Mutating a minibinder against a bacterial HepT-like domain-containing protein

Target sequence: MNLKDLCEEIAIEVELLESVIKEISLLRNDLTEREPTVREKTAAGAFLAQFYGGIENIMKRISLFHSVPMPTGDNWHADLFRRFCQPPYKTLPLLFDEQLAIDMAPFRKFRHVVYHGYGFELDWDRMKEGLAKNDDVFNRFKHKLNEYLNGLEK

Starting binder: NTQADEFAALRDEILETRDELRERYGDDPDFEDFEENANQLAKVLGLLAEQSREDPDSQEMRILLAAFERLFEALVRAFERLVGARQ

Co-folded model of the target and the binder:
Amino acid sequence: MNLKDLCEEIAIEVELLESVIKEISLLRNDLTEREPTVREKTAAGAFLAQFYGGIENIMKRISLFHSVPMPTGDNWHADLFRRFCQPPYKTLPLLFDEQLAIDMAPFRKFRHVVYHGYGFELDWDRMKEGLAKNDDVFNRFKHKLNEYLNGLEK
Amino acid sequence: NTQADEFAALRDEILETRDELRERYGDDPDFEDFEENANQLAKVLGLLAEQSREDPDSQEMRILLAAFERLFEALVRAFERLVGARQ
């Protein structure tokens, strides 16, 4: 994978993420007055899982660009995430400073519950926090991502 | 023939496609992403079928349709990574 391919792949993932963030914002406004139904919570869970999934896809593409093979084992999602935290693994960039890593962790756990958990284990109070913080977390991630990409072009 | 029947039929097609692709690409690292999106999309399509029969003009319908659209885009992207030749 060359630099042009990396930038194109990341741009596509960011566009998909921005669409999900927009839906999360609309959903947050729609669900302010009452507890959501199970169907509404299922949709919210899907958006939260897609949010982290898109960020993880970006980490996979950056790993591929740096010729770093995917982690193996049952905890590979968490291991991949740690590789972009302090200290970063091999040649990979630091995308998650200490505070962003803390704020990102709930979204990784949402993804796990949505894809592998029992359907009723979706805790609305925790989901509501995620829906409220999602935009800020994404903007902070985007800032780090753009710093990395700008550094590659120089 | 209702909108609900169309959602249910599409759900069945998505699951059948997932099973076919698992046979060819089950060991491919990009298949997990496709499979996860397909499973979630099938779940949302089932709920859309139910909601269409109950109240197609509801807030639940609008929210489920938004989830469907985002999952379908993600599924198409995952499919392209899985089966498309990289540059």
């Amino acid at each position: 994978m060359n630099l042009k391919d990396l930038c194109e792949e990341i741009a596509i993932e960011v566009e998909l993420l921005e669409s999900v963030i927009k839906e999360i914002s609309l959903l947050r406004n729609d669900l302010t007055e009452r507890e959501p139904t199970v169907r509404e919570k299922t949709a919210a869970g899907a958006f939260l899982a897609q949010f982290y999934g898109g960020i993880e896809n970006i980490m996979k593409r950056i790993s591929l660009f740096h010729s770093v093979p995917m982690p193996t084992g049952d905890n590979w999602h968490a291991d991949l995430f740690r590789r972009f935290c302090q200290p970063p693994y091999k040649t990979l960039p630091l995308l998650f400073d200490e505070q962003l890593a803390i704020d990102m962790a709930p979204f990784r756990k949402f993804r796990h519950v949505v894809y592998h958990g029992y359907g009723f284990e979706l805790d609305w109070d925790r989901m509501k926090e995620g829906l409220a913080k999602n935009d800020d977390v994404f903007n902070r991630f985007k800032h780090k991502l753009n710093e990395y990409l700008n550094g590659l072009e120089k | 023939n209702t909108q609900a029947d169309e959602f249910a039929a599409l759900r069945d097609e998505i699951l059948e496609t997932r099973d076919e692709l698992r046979e060819r690409y089950g060991d491919d690292p990009d298949f997990e992403d496709f499979e996860e999106n397909a499973n979630q999309l099938a779940k949302v399509l089932g709920l859309l079928a139910e909601q269409s029969r109950e109240d197609p003009d509801s807030q639940e319908m609008r929210i489920l349709l938004a989830a469907f659209e985002r999952l379908f885009e993600a599924l198409v992207r995952a499919f392209e990574r899985l089966v498309g030749a990289r540059q």

Every effect below comes from comparing predicted complexes, so structures and outcomes alike are computed rather than measured.

Does A85F make the binder weaker than the starting design? Yes, it is predicted to be weaker. Neither Ala85, in the binder's third helix, nor the larger phenylalanine holds a steady contact with the target. Binder Glu60 and Arg70 each lose a hydrogen bond, but nothing at the mutated site explains why.

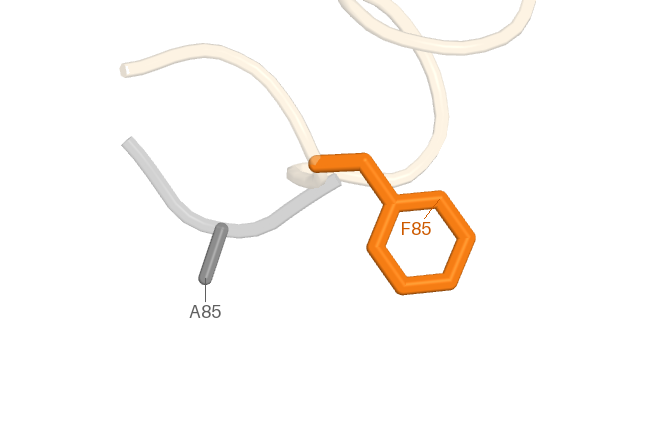
A85F, with the old binder laid onto the new pose, the old side chain gray and the new one orange; target residues, blue in close-ups, are too distant to be drawn. The close-ups each come from a single predicted structure, whose polar contacts are dashed; the description keeps to bonds found in a majority of the models.

Is the Q40R mutant a better binder than the running best, still the starting design? No, it is modelled as far poorer. Gln40, in the binder's second helix, rests against target Val114 and Tyr115 and hydrogen-bonds to the Val114 backbone. Arginine touches target Ala46 and Val114 but gives up that bond and Tyr115, suggesting that glutamine's shorter amide fits this spot better.

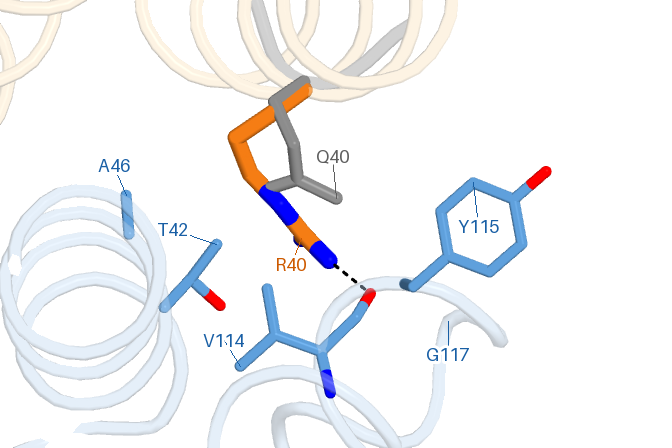
Q40R with target Ala46, Val114 and Tyr115.

Is binding gained or reduced with L64W? Predicted binding is greatly reduced. Leu64, in the binder's third helix, lies against target Arg39, while the tryptophan mutant cannot be placed with confidence. The ring may be too bulky, though there are no reliable contacts to confirm this.

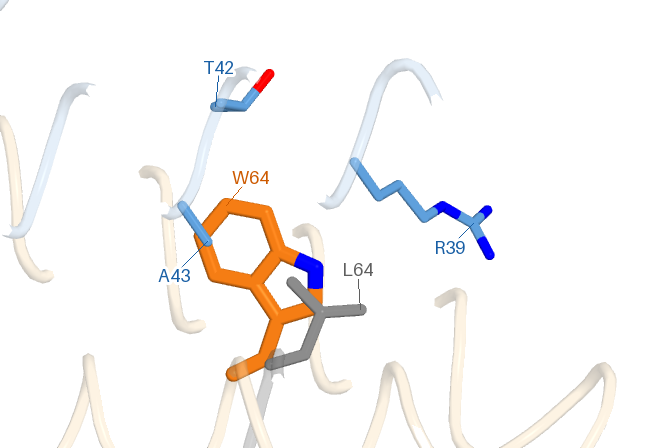
L64W with target Arg39, Thr42 and Ala43.

Does the Q59L mutant bind more tightly or more loosely? More tightly, by prediction, and it becomes the running best. Gln59, in the binder's third helix, hydrogen-bonds to target Glu40 and the backbone of target Asp30. Leucine gives up both bonds but still leans on that aspartate, so nonpolar contact seems sufficient here. Elsewhere, binder Asp33 gains a hydrogen bond to target Asn57.

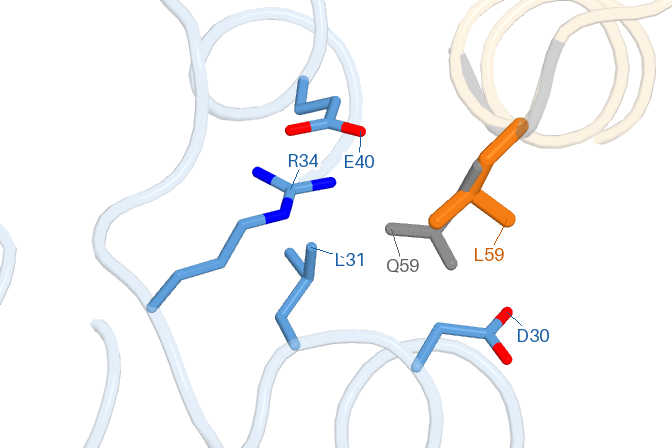
Q59L with target Asp30, Leu31, Arg34 and Glu40.

Which way does affinity move when E32L is added to Q59L? Computed affinity moves sharply downward. Glu32, in the binder's second helix, sits against target Trp76 and hydrogen-bonds to His77. Leucine only grazes Trp76 and has no polar group to offer His77. New salt bridges from neighbouring binder Asp33 apparently do not compensate.

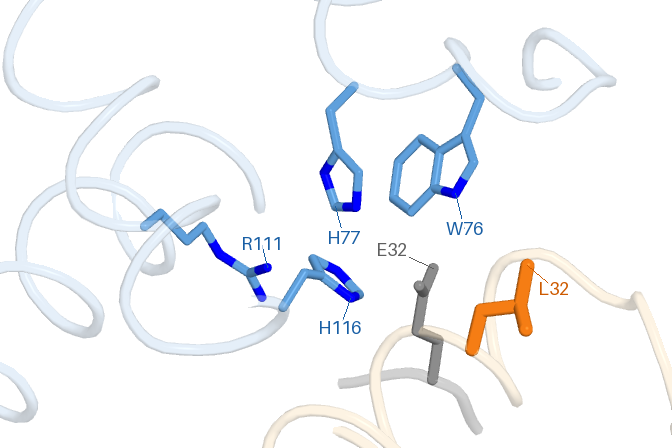
E32L with target Trp76, His77 and Arg111.

Does E32Q make the binder weaker? Yes, much weaker in the prediction. Glutamine keeps roughly the shape of binder Glu32 and hydrogen-bonds to target Trp76, but not to His77. Since a neutral polar residue and a nonpolar one both fare badly, the negative charge probably matters, perhaps because target Arg111 lies nearby.

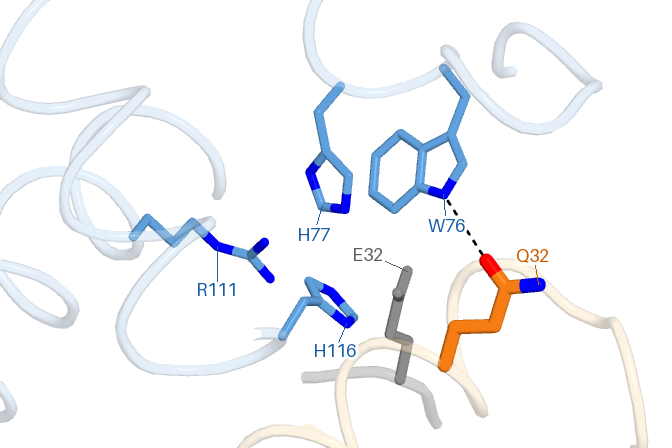
E32Q with target Trp76, His77 and Arg111.

Is the L64S mutant a better binder than the running best? No, it is expected to be far poorer. Serine loses the contact of binder Leu64 with target Arg39 and hardly reaches target Ala43. Taken with tryptophan, this suggests that the site prefers a medium-sized hydrophobic side chain.

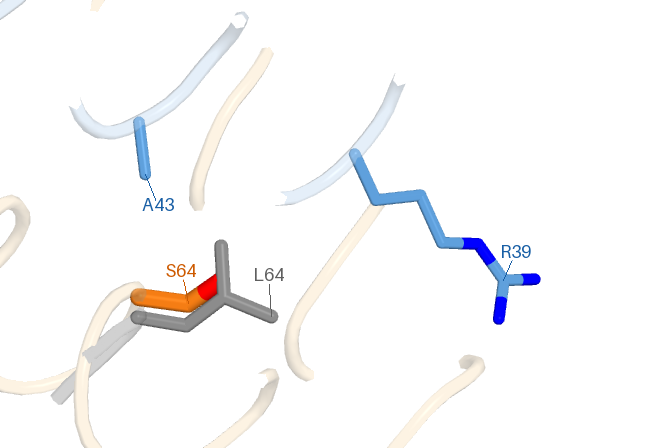
L64S with target Arg39 and Ala43.

Is binding gained or reduced with D30L? Modelled binding is heavily reduced. The binder's Asp30, in its second helix, forms a salt bridge with target Arg61. Leucine cannot pair with that charge and finds no lasting contact, which likely accounts for part of the loss.

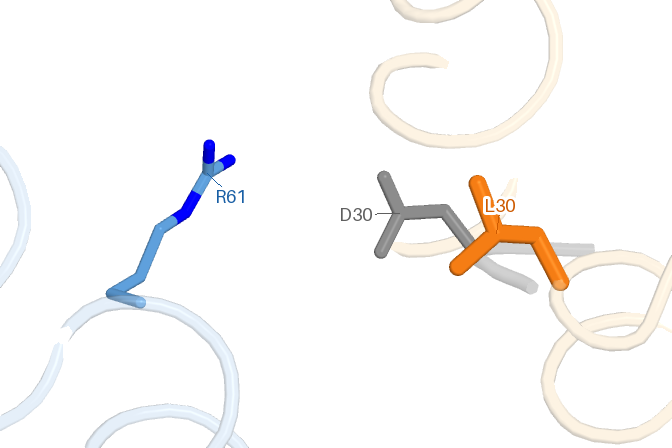
D30L with target Arg61.

Does the E54V mutant hold the target more tightly or more loosely? More loosely, as computed. Glu54, in the binder's second helix, forms a salt bridge with target Arg39, whereas the short, uncharged valine has no steady partner. Binder Glu50 also pairs with Arg39, but the second acid appears to contribute.

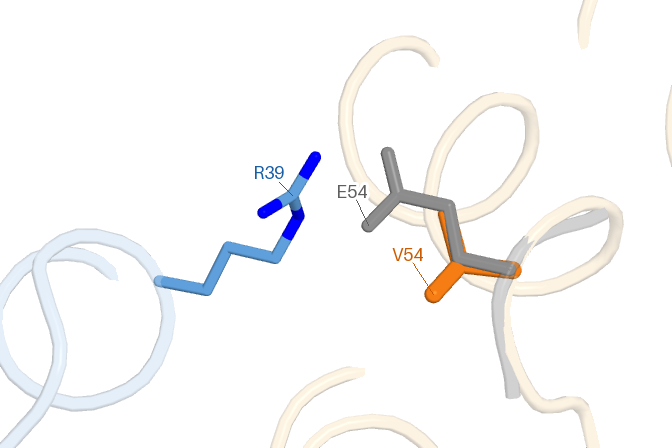
E54V with target Arg39.

In which direction does affinity move with D30Q? Predicted affinity moves downward. The bridge from binder Asp30 to target Arg61 disappears again, and glutamine makes no stable contact in its place. The penalty is smaller than with leucine, but polarity alone seems unable to replace the charge.

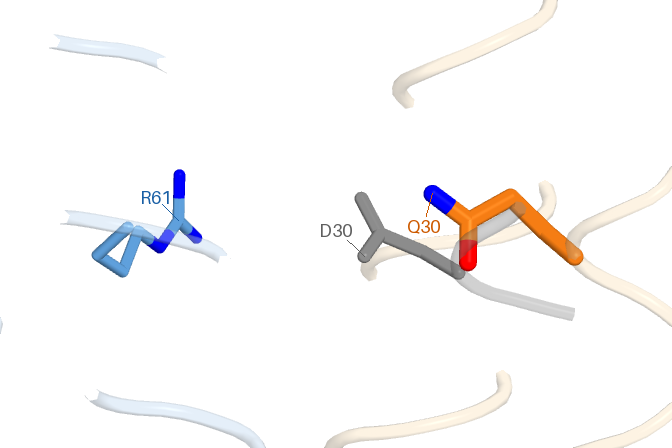
D30Q with target Arg61.

Does A66V weaken the binder? Yes, predicted binding is far weaker. Ala66, in the binder's third helix, only brushes target Glu23 and Phe47, and valine presses against both. However, binder Asp30, Glu32 and Asp33 all lose polar links to the target. The extra bulk may shift how the binder sits, trading distant bonds for local contact.

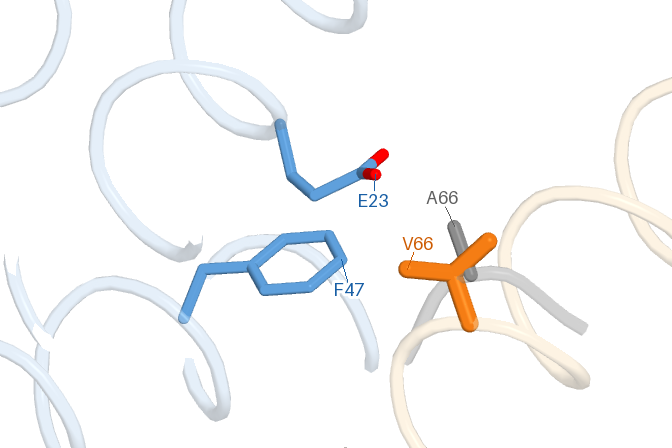
A66V with target Glu23 and Phe47.

Is the E73L mutant a better binder than the running best? No, it is computed to be much poorer. Glu73, in the binder's third helix, scarcely meets target Leu16, and leucine makes no consistent contact. That small local difference does not explain the drop, although the bridge from binder Asp30 to target Arg61 is also lost.

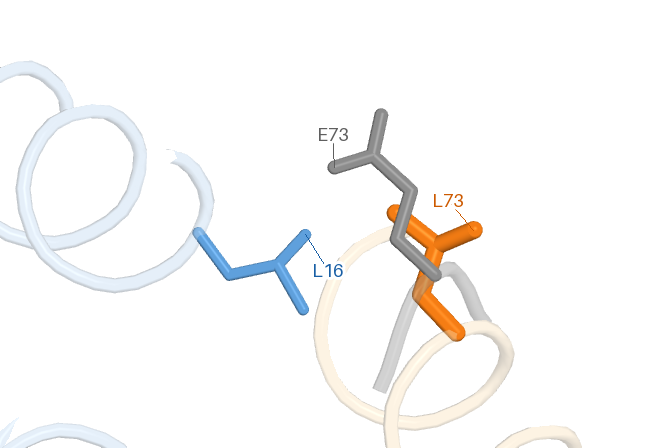
E73L with target Leu16.

Is binding gained or reduced with E36R? Neither; predicted binding is about the same, and the mutation is not kept. Glu36, in the binder's second helix, pairs with target Arg111 and rests on Tyr115. Arginine touches both but brings two positive charges together. A new salt bridge from binder Glu32 to target Lys60 may offset that cost.

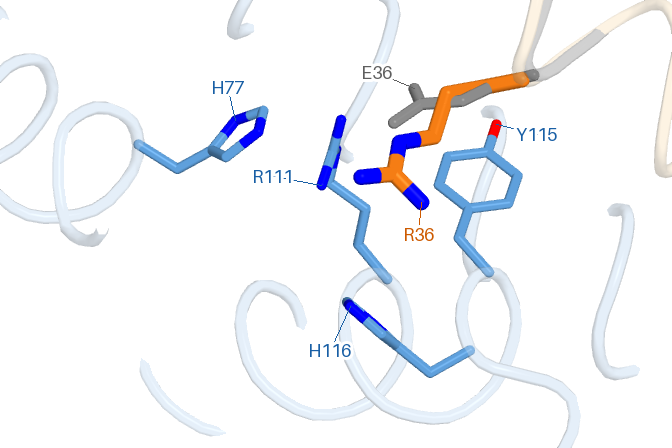
E36R with target Arg111, Tyr115 and His116.

Does the E36S mutant bind more tightly or more loosely? Neither; it is modelled to bind about as well, so the running best stands. Serine swaps the salt bridge with target Arg111 for a hydrogen bond and still meets Tyr115. A negative charge at binder position 36 therefore looks dispensable.

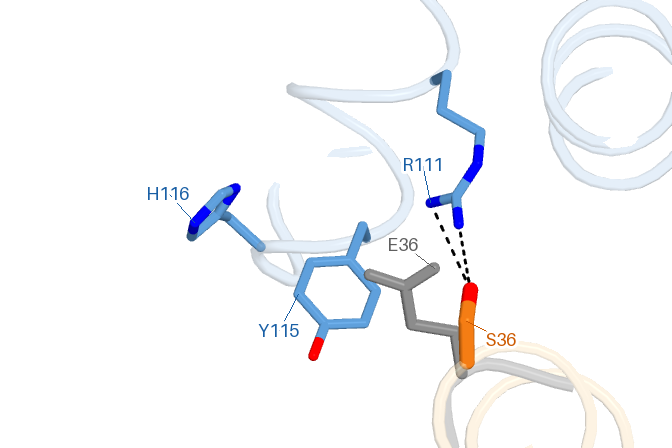
E36S with target Arg111, Tyr115 and His116.

Where does affinity go with E73V? Downward, according to the prediction. Valine contacts target Leu16 more fully than binder Glu73 does, yet binder Asp30 and Asp33 lose their bonds to the target. Both hydrophobic replacements fare worse than glutamate, for reasons the local contacts leave unclear.

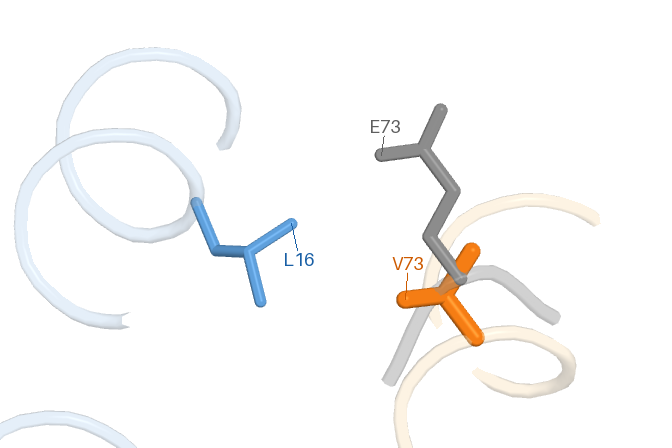
E73V with target Leu16.

Does E36N make the binder weaker? No, it is predicted to be stronger, and E36N joins Q59L in the running best. Asparagine stays against target Tyr115 and lets go of Arg111, which now pairs with binder Glu32. That glutamate leaves target Trp76 and nears the like-charged Glu56, while the backbone of binder Pro29 gains a hydrogen bond to target Lys60. The benefit may lie in this rearrangement, since removing the acid with serine or arginine brings no gain.

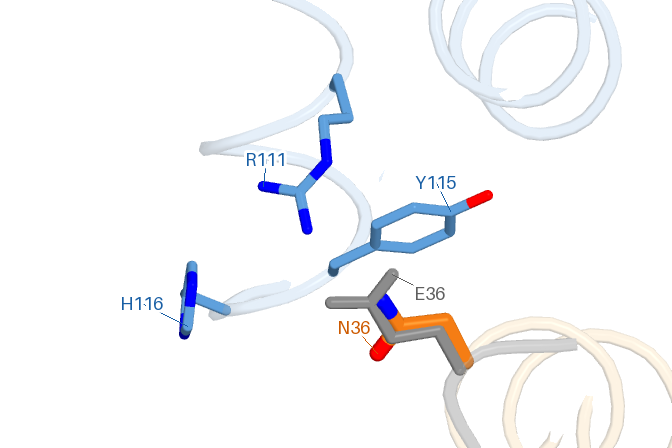
E36N with target Arg111, Tyr115 and His116.

Is the R70Y mutant a better binder than this running best? No, it is expected to be poorer. Arg70, in the binder's third helix, lies across target Ser19, Val20 and Phe47 and forms a salt bridge with Glu23. Tyrosine keeps much of that packing and hydrogen-bonds to the backbone of target Leu16, but this apparently cannot replace the charge pair.

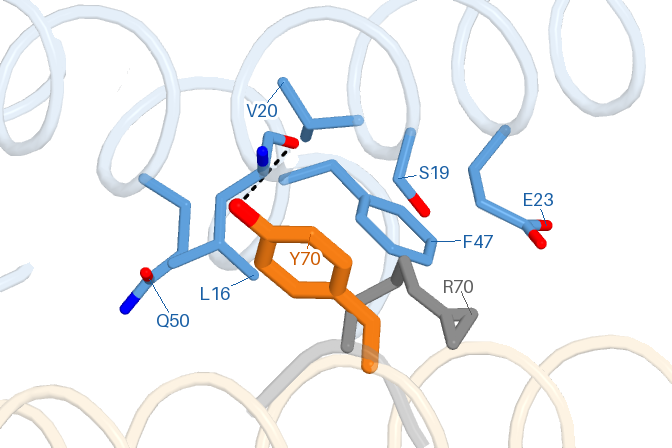
R70Y with target Leu16, Ser19, Val20, Glu23, Phe47 and Gln50.

The best design overall is Q59L+E36N, predicted to bind far better than the start: NTQADEFAALRDEILETRDELRERYGDDPDFEDFENNANQLAKVLGLLAEQSREDPDSLEMRILLAAFERLFEALVRAFERLVGARQ

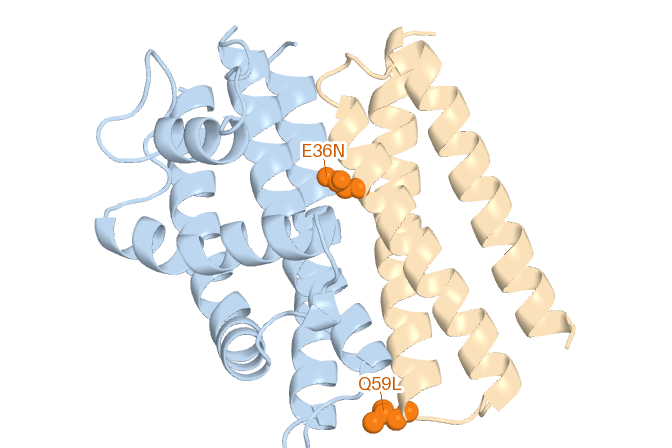
The whole final complex, with the target pale blue, the binder pale orange and the side chains that differ from the start as orange spheres.

Against this target, the predictions favor a binder whose second helix presents acids to the target's arginines: Asp30 to Arg61, Glu32 to Arg111 as well as His77, and Glu50 and Glu54 to Arg39. Between these groups they favor neutral amides, with binder Asn36 against target Tyr115 and binder Gln40 bonded to the backbone of target Val114.

On the binder's third helix, they favor leucine at 59 and 64, against target Asp30 and Arg39, a small alanine at 66, and arginine at 70 to pair with target Glu23. They argue against neutralizing binder positions 30, 32 or 54, placing arginine at 40, making 64 much larger or smaller, and adding hydrophobic bulk at 66, 73 or 85, even where it increases local contact.